User: How can a small protein grip a patch of strands and loops where greasy side chains sit among charged ones? The target is a halobacterial output domain-containing protein from Halalkalicoccus, possibly just one domain of it.

Target sequence: MDEHSRTVDIADWEAIVSELDRFCVDGMTHVESDMAHCTIGDATIEIHADGRVAGSMPLHEFDGVIETLEFDHVGGTISAESEEITYTFRRPGETIT

Starting minibinder: GKYIFKIFLDGKLVNEKEISKNLSLKELRKLSIKLIEEAAKKRGIKVDEGFLISFLKKYKIKIDYYYKDGKPILTIYLKNTGVKAELEEQ

Co-folded model of the target and the binder:
Amino acid sequence: MDEHSRTVDIADWEAIVSELDRFCVDGMTHVESDMAHCTIGDATIEIHADGRVAGSMPLHEFDGVIETLEFDHVGGTISAESEEITYTFRRPGETIT
Amino acid sequence: GKYIFKIFLDGKLVNEKEISKNLSLKELRKLSIKLIEEAAKKRGIKVDEGFLISFLKKYKIKIDYYYKDGKPILTIYLKNTGVKAELEEQ
Repeated sequence: MDEHSRTVDIADWEAIVSELDRFCVDGMTHVESDMAHCTIGDATIEIHADGRVAGSMPLHEFDGVIETLEFDHVGGTISAESEEITYTFRRPGETIT
Repeated sequence: GKYIFKIFLDGKLVNEKEISKNLSLKELRKLSIKLIEEAAKKRGIKVDEGFLISFLKKYKIKIDYYYKDGKPILTIYLKNTGVKAELEEQ
């Protein structure tokens, strides 16, 4: 069985940038020295080198300190994990009819 | 735009509140506690606020963002409980 996801420690900046860019296939990736983000439509996820993750969209803003990130490129999600919370950023879905 | 924040217990809508701006997760947690207390008070149930705070912190929070009929929905729920909140644009 091929694995379709990768779990990355928040401290592994090079892996985070690489996985985020790979994840952001139909969006725009922006990378700075201590922050990277992906915007797809109205949804944005920001990942900071100091361990902060922020999500932004019309409905809400998420901001939290995170320990690991799981990138699921097939399922179209990034799951930010800490002891207290799981935040799932989901690519806007499209239904094929 | 206006948003509506809904609280569900075991799949049943027990309270809701219209809000006019995005709120942080801390603010949404505080609002959830208030709305649950209000729902309990309407039913004549005395609720210990300390218990609610402890209950909401005991379980891992899962936050999922998705689209339904072209509109974004934010779902917040406590894993393995019947406690769920939804935030959606009106």

Model: It has to repay the cost of stripping water from polar groups while fitting the nonpolar surface between them. Every structure and outcome here is computed, with nothing measured in a lab. Each step is compared with the best design so far.

User: Which direction does binding move with L23D?

Model: Downward, in the prediction. The binder's loop residue Leu23 only grazes target Glu61, and with aspartate the complex has no reliable placement. Putting a negative charge near that glutamate may be the cause.

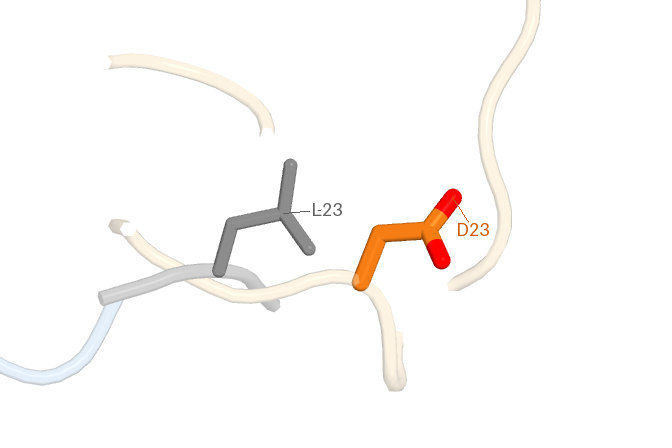
L23D is overlaid on the earlier pose, with the old side chain gray and the new one orange; target residues, blue in these close-ups, are too distant to appear. The close-ups each come from a single predicted structure, whose polar contacts are dashed; the text goes by what most predictions agree on, which may be fewer bonds.

User: Determine whether binding rises after E88V.

Model: Yes, predicted binding rises, and the swap is kept. Glutamate and valine at this binder strand position both just brush target Leu59. Elsewhere, binder Asn22 gains a hydrogen bond to the backbone of target Met57. The local contacts do little to explain the gain.

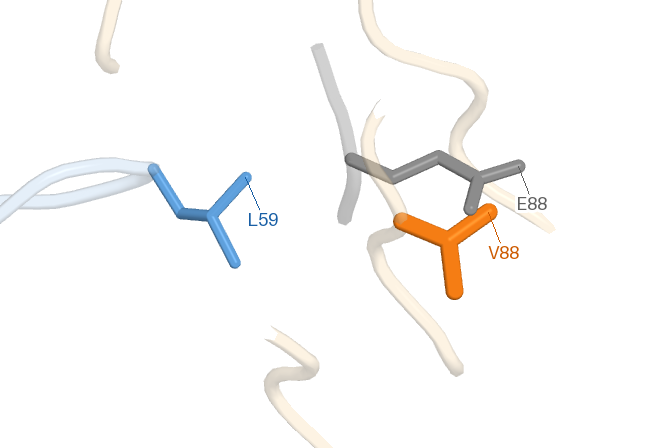
E88V is shown with target Leu59.

User: Does I63R improve affinity for the target?

Model: No, predicted affinity drops sharply. Binder Ile63 rests against target Ile85 and Tyr87, while its backbone pairs with Thr86 and Thr88 as in a beta sheet. Arginine leaves the arrangement uncertain, probably because a long, charged side chain suits that nonpolar spot poorly.

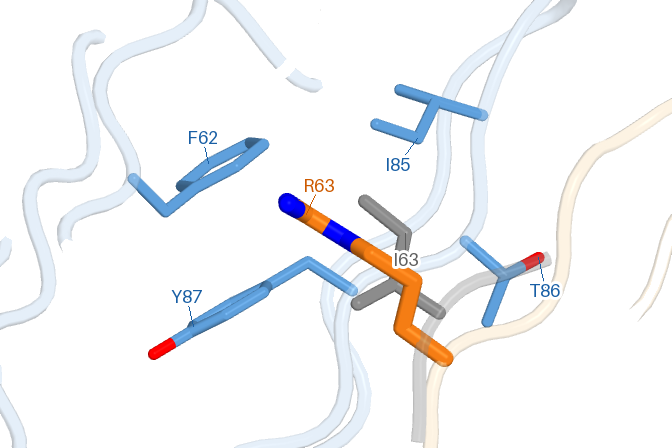
I63R is shown with target Phe62, Ile85, Thr86 and Tyr87.

User: Which way does binding go with Y67A?

Model: Steeply downward, as modelled. Binder Tyr67, farther along the same strand, lies against target Pro92, and no dependable complex emerges with alanine. Aromatic rings stack well on proline, and a methyl group probably cannot replace that surface.

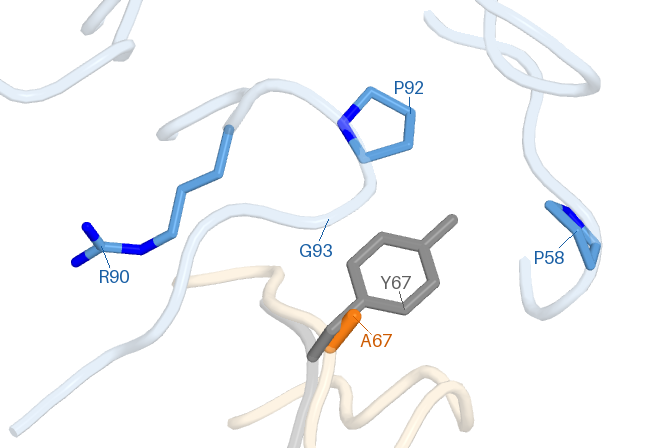
Y67A is shown with target Pro58, Arg90, Pro92 and Gly93.

User: Determine whether binding rises after K60F.

Model: No, it is predicted to fall a long way. The binder's loop residue Lys60 forms a salt bridge with target Glu81, hydrogen-bonds to the Ser82 backbone and lies along Glu83, Glu84 and Ile85. Phenylalanine gives no trustworthy docking, plausibly because it offers this acidic loop neither charge nor a side-chain donor.

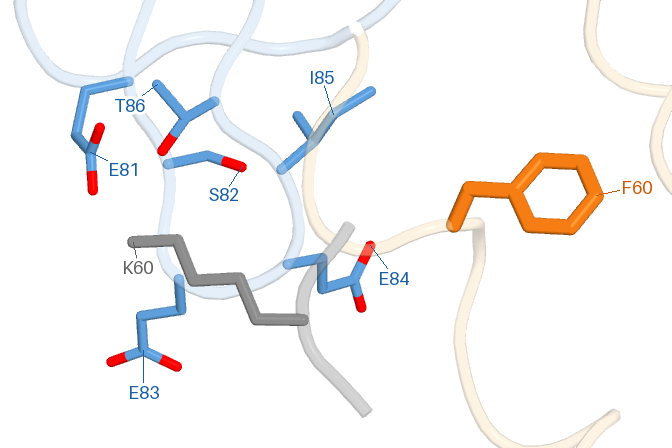
K60F is overlaid on the earlier pose beside target residues Glu81 through Thr86.

User: Tell me whether I63V improves affinity.

Model: Yes, computed affinity improves, so the swap carries forward. Valine preserves the backbone pairing with target Thr86 and Thr88 and the contact with Tyr87, though it loses Ile85. Binder Leu25 now reaches target Tyr87, while binder Lys60 leaves target Glu83. A smaller side chain that still favors strands may let its neighbors settle closer.

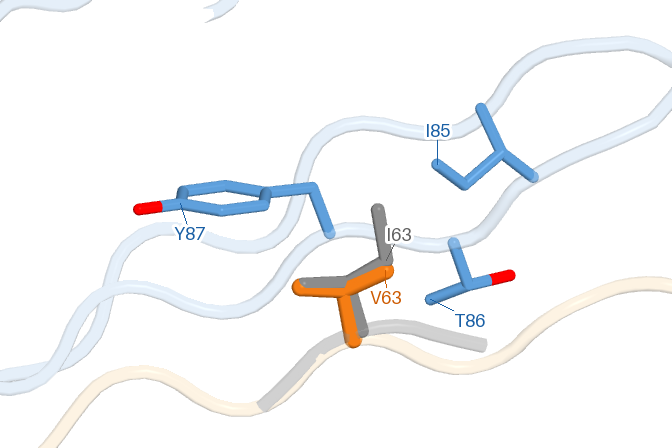
I63V is shown with target Ile85, Thr86 and Tyr87.

User: Which direction does binding move with Y65P?

Model: Far downward, by prediction. Binder Tyr65 touches target Met57, Leu59, His60, Tyr87 and Phe89, and pairs its backbone with Thr88 and Arg90. Proline still meets Met57, His60, Thr88 and Arg90, but the pairing disappears, as do hydrogen bonds from binder Tyr3, Asn22 and Leu23. Lacking a backbone NH, proline likely disrupts the sheet, and a new salt bridge from binder Asp64 to target Arg90 does not compensate.

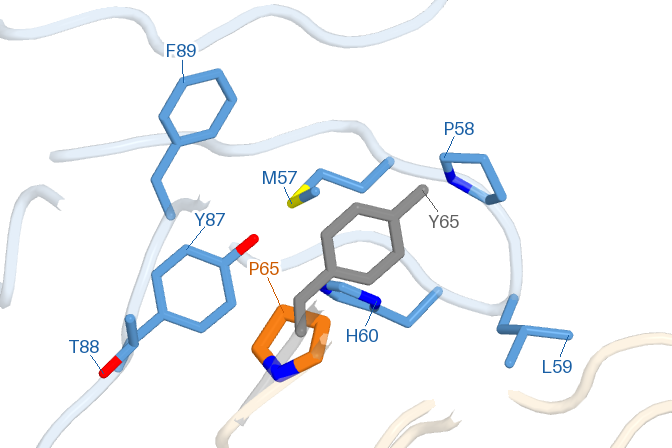
Y65P is shown with target Met57 through His60 and Tyr87 through Phe89.

User: Determine whether binding rises after L25S.

Model: No, modelled binding falls. The binder's helix residue Leu25 nestles against target His60, Phe62 and Tyr87. Serine keeps the backbone link to target Glu61 and adds a hydrogen bond to the Asp63 backbone, but gives up those rings. Nearby contacts reshuffle, and the lost nonpolar cover seems to outweigh the polar gains.

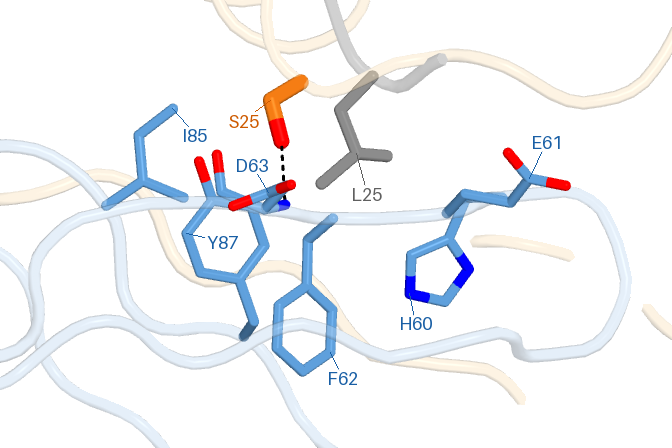
L25S is shown with target His60, Glu61, Phe62, Asp63 and Tyr87.

User: Does L28Q improve affinity?

Model: No, expected affinity drops heavily. Binder Leu28, in the same helix, only skims target Leu59 and His60, yet glutamine leaves the binder without a clear placement. Such light contact hardly explains this; leucine may be supporting the binder's own fold.

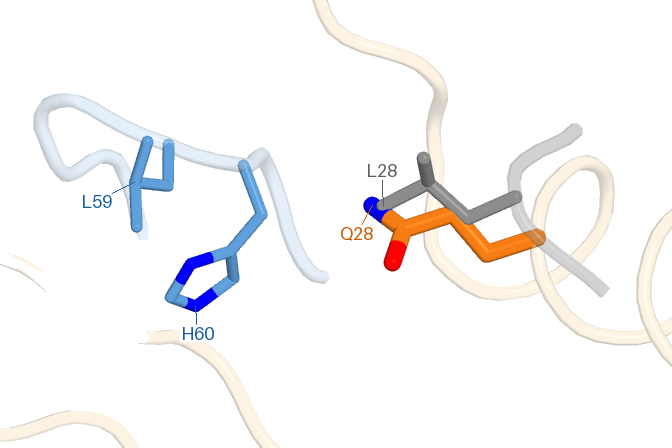
L28Q is shown with target Leu59 and His60.

User: Where does L74S take binding?

Model: Sharply downward, in the prediction. Leu74 reaches from a binder strand to target Leu59 and His60. With serine the predicted docking becomes unreliable, perhaps because a small polar group leaves a gap against these residues.

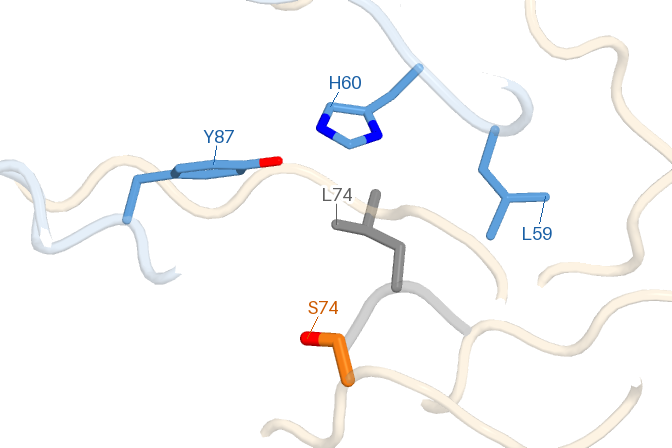
L74S is overlaid on the earlier pose beside target Leu59, His60 and Tyr87.

User: Determine whether binding rises after L87R.

Model: No, computed binding falls steeply. Leu87, on the binder's last strand, sits against target Leu59, and arginine yields no convincing complex. Trading a leucine-to-leucine contact for a charge that needs water is the likely cost.

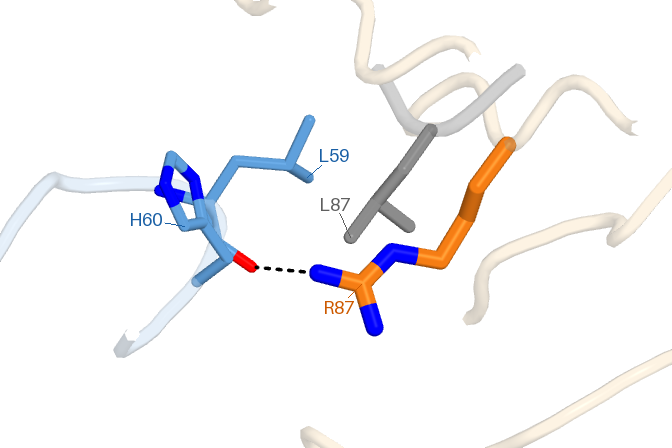
L87R is shown with target Leu59 and His60.

User: Tell me whether L28N improves affinity.

Model: No, predicted affinity drops greatly. Asparagine replaces binder Leu28's faint touch on target Leu59 and His60, and the complex is again unresolved. Since amides of both lengths fare badly, the position probably needs nonpolar character.

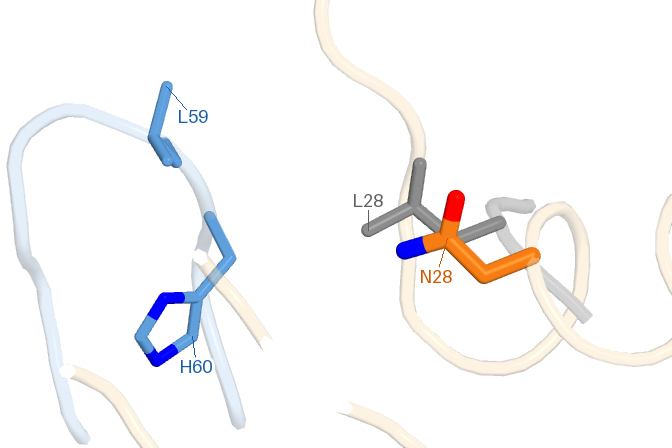
L28N is shown with target Leu59 and His60.

User: Which direction does binding move with Y65F?

Model: Upward, as modelled, and the swap joins the best design so far. Phenylalanine retains the backbone pairing with target Thr88 and Arg90 and the contacts with His60 and Phe89. It leaves target Met57, Leu59 and Tyr87 for Pro58, which binder Pro72 now also meets. Binder Tyr3 and Asn22 lose hydrogen bonds, and Lys60 loses target Ile85. The gain may come from no longer having to bury a hydroxyl.

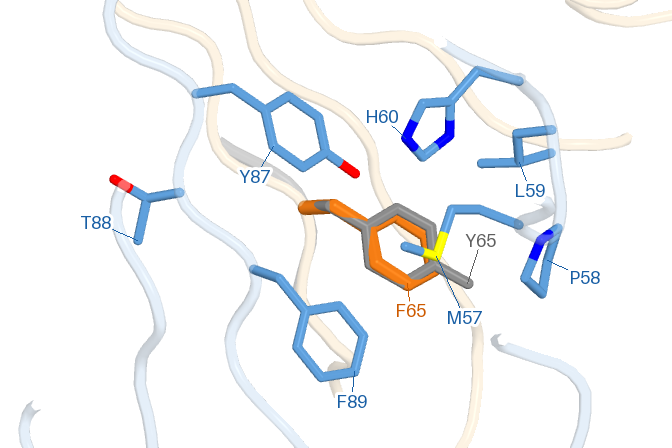
Y65F is shown with target Met57 through His60 and Tyr87 through Phe89.

User: Determine whether binding rises after V88E.

Model: No, predicted binding stays about flat, so valine remains. Either binder residue makes only glancing contact with target Leu59. Undoing the earlier swap costs little here, which suggests its benefit depended on the surrounding design or was never robust.

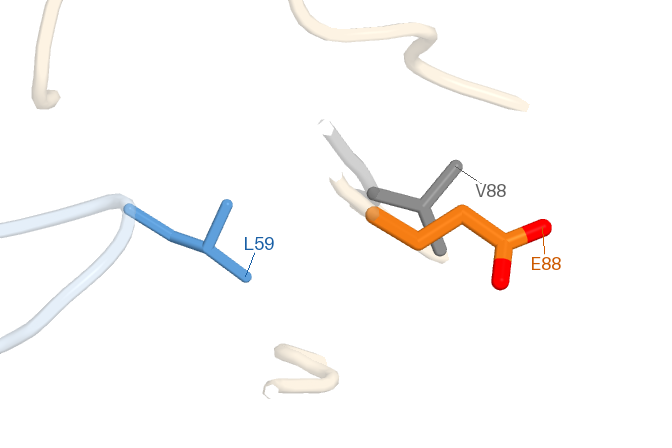
V88E is shown with target Leu59.

User: Does T81P improve affinity?

Model: Yes, predicted affinity improves greatly, and the swap is kept. Neither threonine nor proline in this binder loop makes lasting contact with the target. Elsewhere, binder Asn22 regains its hydrogen bond to the target's Met57 backbone, and binder Lys60 and Val63 return to target Ile85. Proline may stiffen the loop and help position the binding face, an indirect effect the contacts cannot confirm.

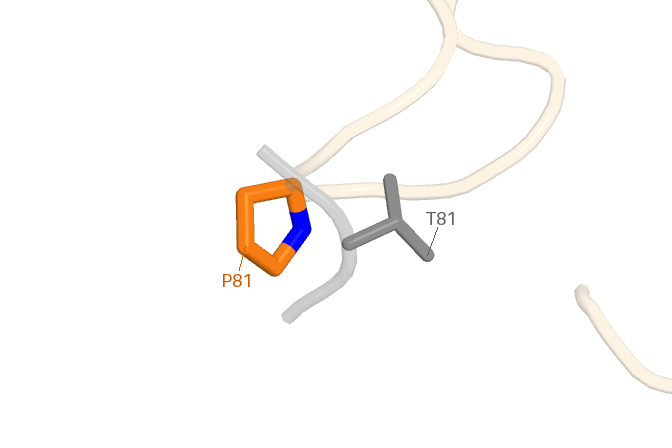
T81P is shown with no target residue near enough to draw.

User: Which way does binding go with L74K?

Model: Far downward, by prediction. Binder Leu74 now leans on target His60, and lysine leaves no well-defined complex. With serine also faring badly, the position seems to need nonpolar bulk, which a long chain with a charged tip does not supply.

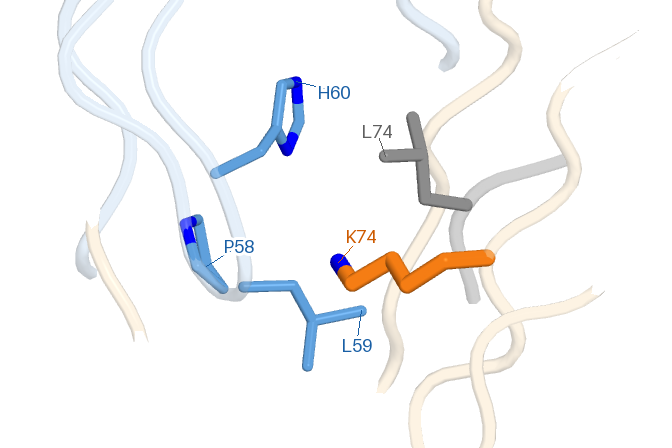
L74K is overlaid on the earlier pose beside target Pro58, Leu59 and His60.

User: Determine whether binding rises after K60H.

Model: No, modelled binding falls sharply. Histidine stays against target Glu84 and Ile85 and hydrogen-bonds to Thr86 and the Glu83 backbone. It loses lysine's salt bridge to Glu81 and bond to Ser82, however. A shorter, mostly neutral side chain appears a poor substitute in this acidic loop.

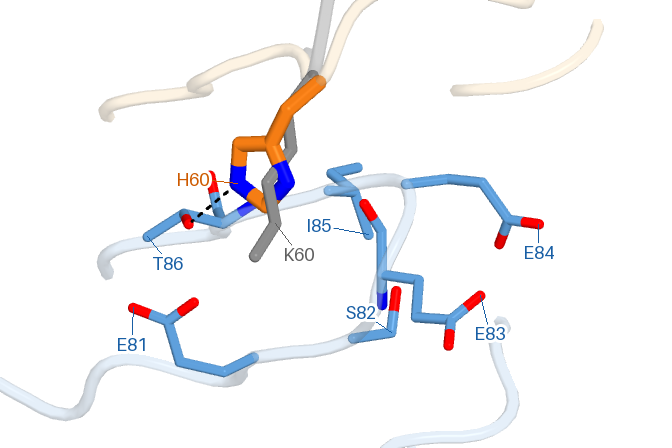
K60H is shown with target residues Glu81 through Thr86.

User: Tell me whether F65L improves affinity.

Model: No, computed affinity drops a long way. Leucine touches target Met57 through His60 and has a backbone hydrogen bond to Arg90, but loses Phe89 and the sheet pairing with Thr88 and Arg90. As with proline, binder Asp64 gains a salt bridge to target Arg90 to no avail. An aromatic ring may be what holds this stretch of strand in place.

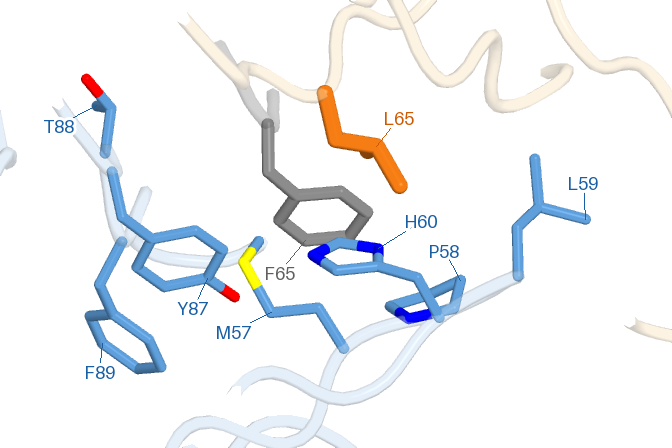
F65L is shown with target Met57 through His60 and Tyr87 through Phe89.

User: Which direction does binding move with K60Y?

Model: Downward, in the prediction, though less than with phenylalanine or histidine. Tyrosine lies along target Glu83 through Thr86 and hydrogen-bonds to Thr86, which may soften the loss. Lysine's links to target Glu81 and Ser82 are gone, again pointing to the value of a positive charge with reach.

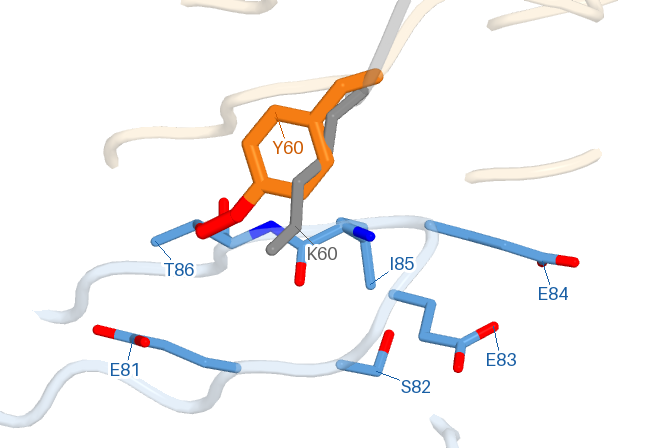
K60Y is shown with target residues Glu81 through Thr86.

User: Which design comes out best overall?

Model: The one carrying I63V, Y65F, T81P and E88V. It is predicted to bind far better than the start, with a confidently modelled interface.

Final sequence: GKYIFKIFLDGKLVNEKEISKNLSLKELRKLSIKLIEEAAKKRGIKVDEGFLISFLKKYKIKVDFYYKDGKPILTIYLKNPGVKAELVEQ

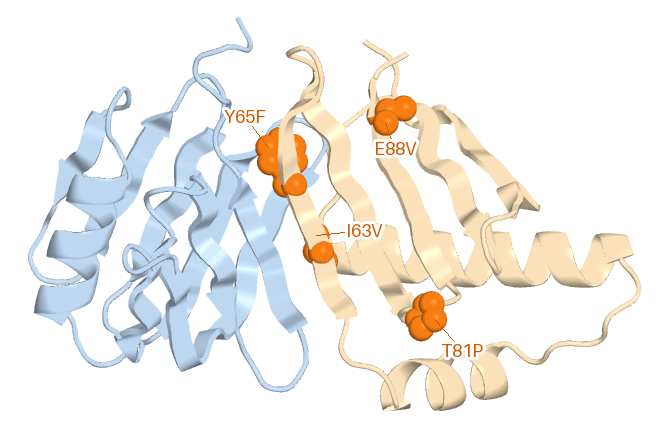
The final complex has the target in pale blue, the binder in pale orange and the side chains that differ from the start as orange spheres.

User: What does this target want from a binder?

Model: The predictions favor a strand that pairs with the target's backbone from Glu84 to Arg90, here through binder Ile61, Val63 and Phe65. Along it, they prefer compact valine at binder position 63 against target Ile85 and Tyr87, phenylalanine at 65 among Pro58, His60 and Phe89, and tyrosine at 67 on Pro92. Just before the strand, binder Lys60 suits the acidic loop around target Glu81 better than any ring tried.

They also favor nonpolar cover over target Leu59, His60 and Phe62, supplied by binder Leu25, Leu74 and Leu87, probably with support from Leu28. Away from the interface, proline at binder position 81 helps, while the case for valine at 88 is weak.

The changes to avoid, by these predictions, are polar or charged replacements for those leucines, an acid at binder position 23 near target Glu61, arginine at 63, and loss of the ring at 65 or 67. New hydrogen bonds or salt bridges do not appear to repay lost backbone pairing or nonpolar fit.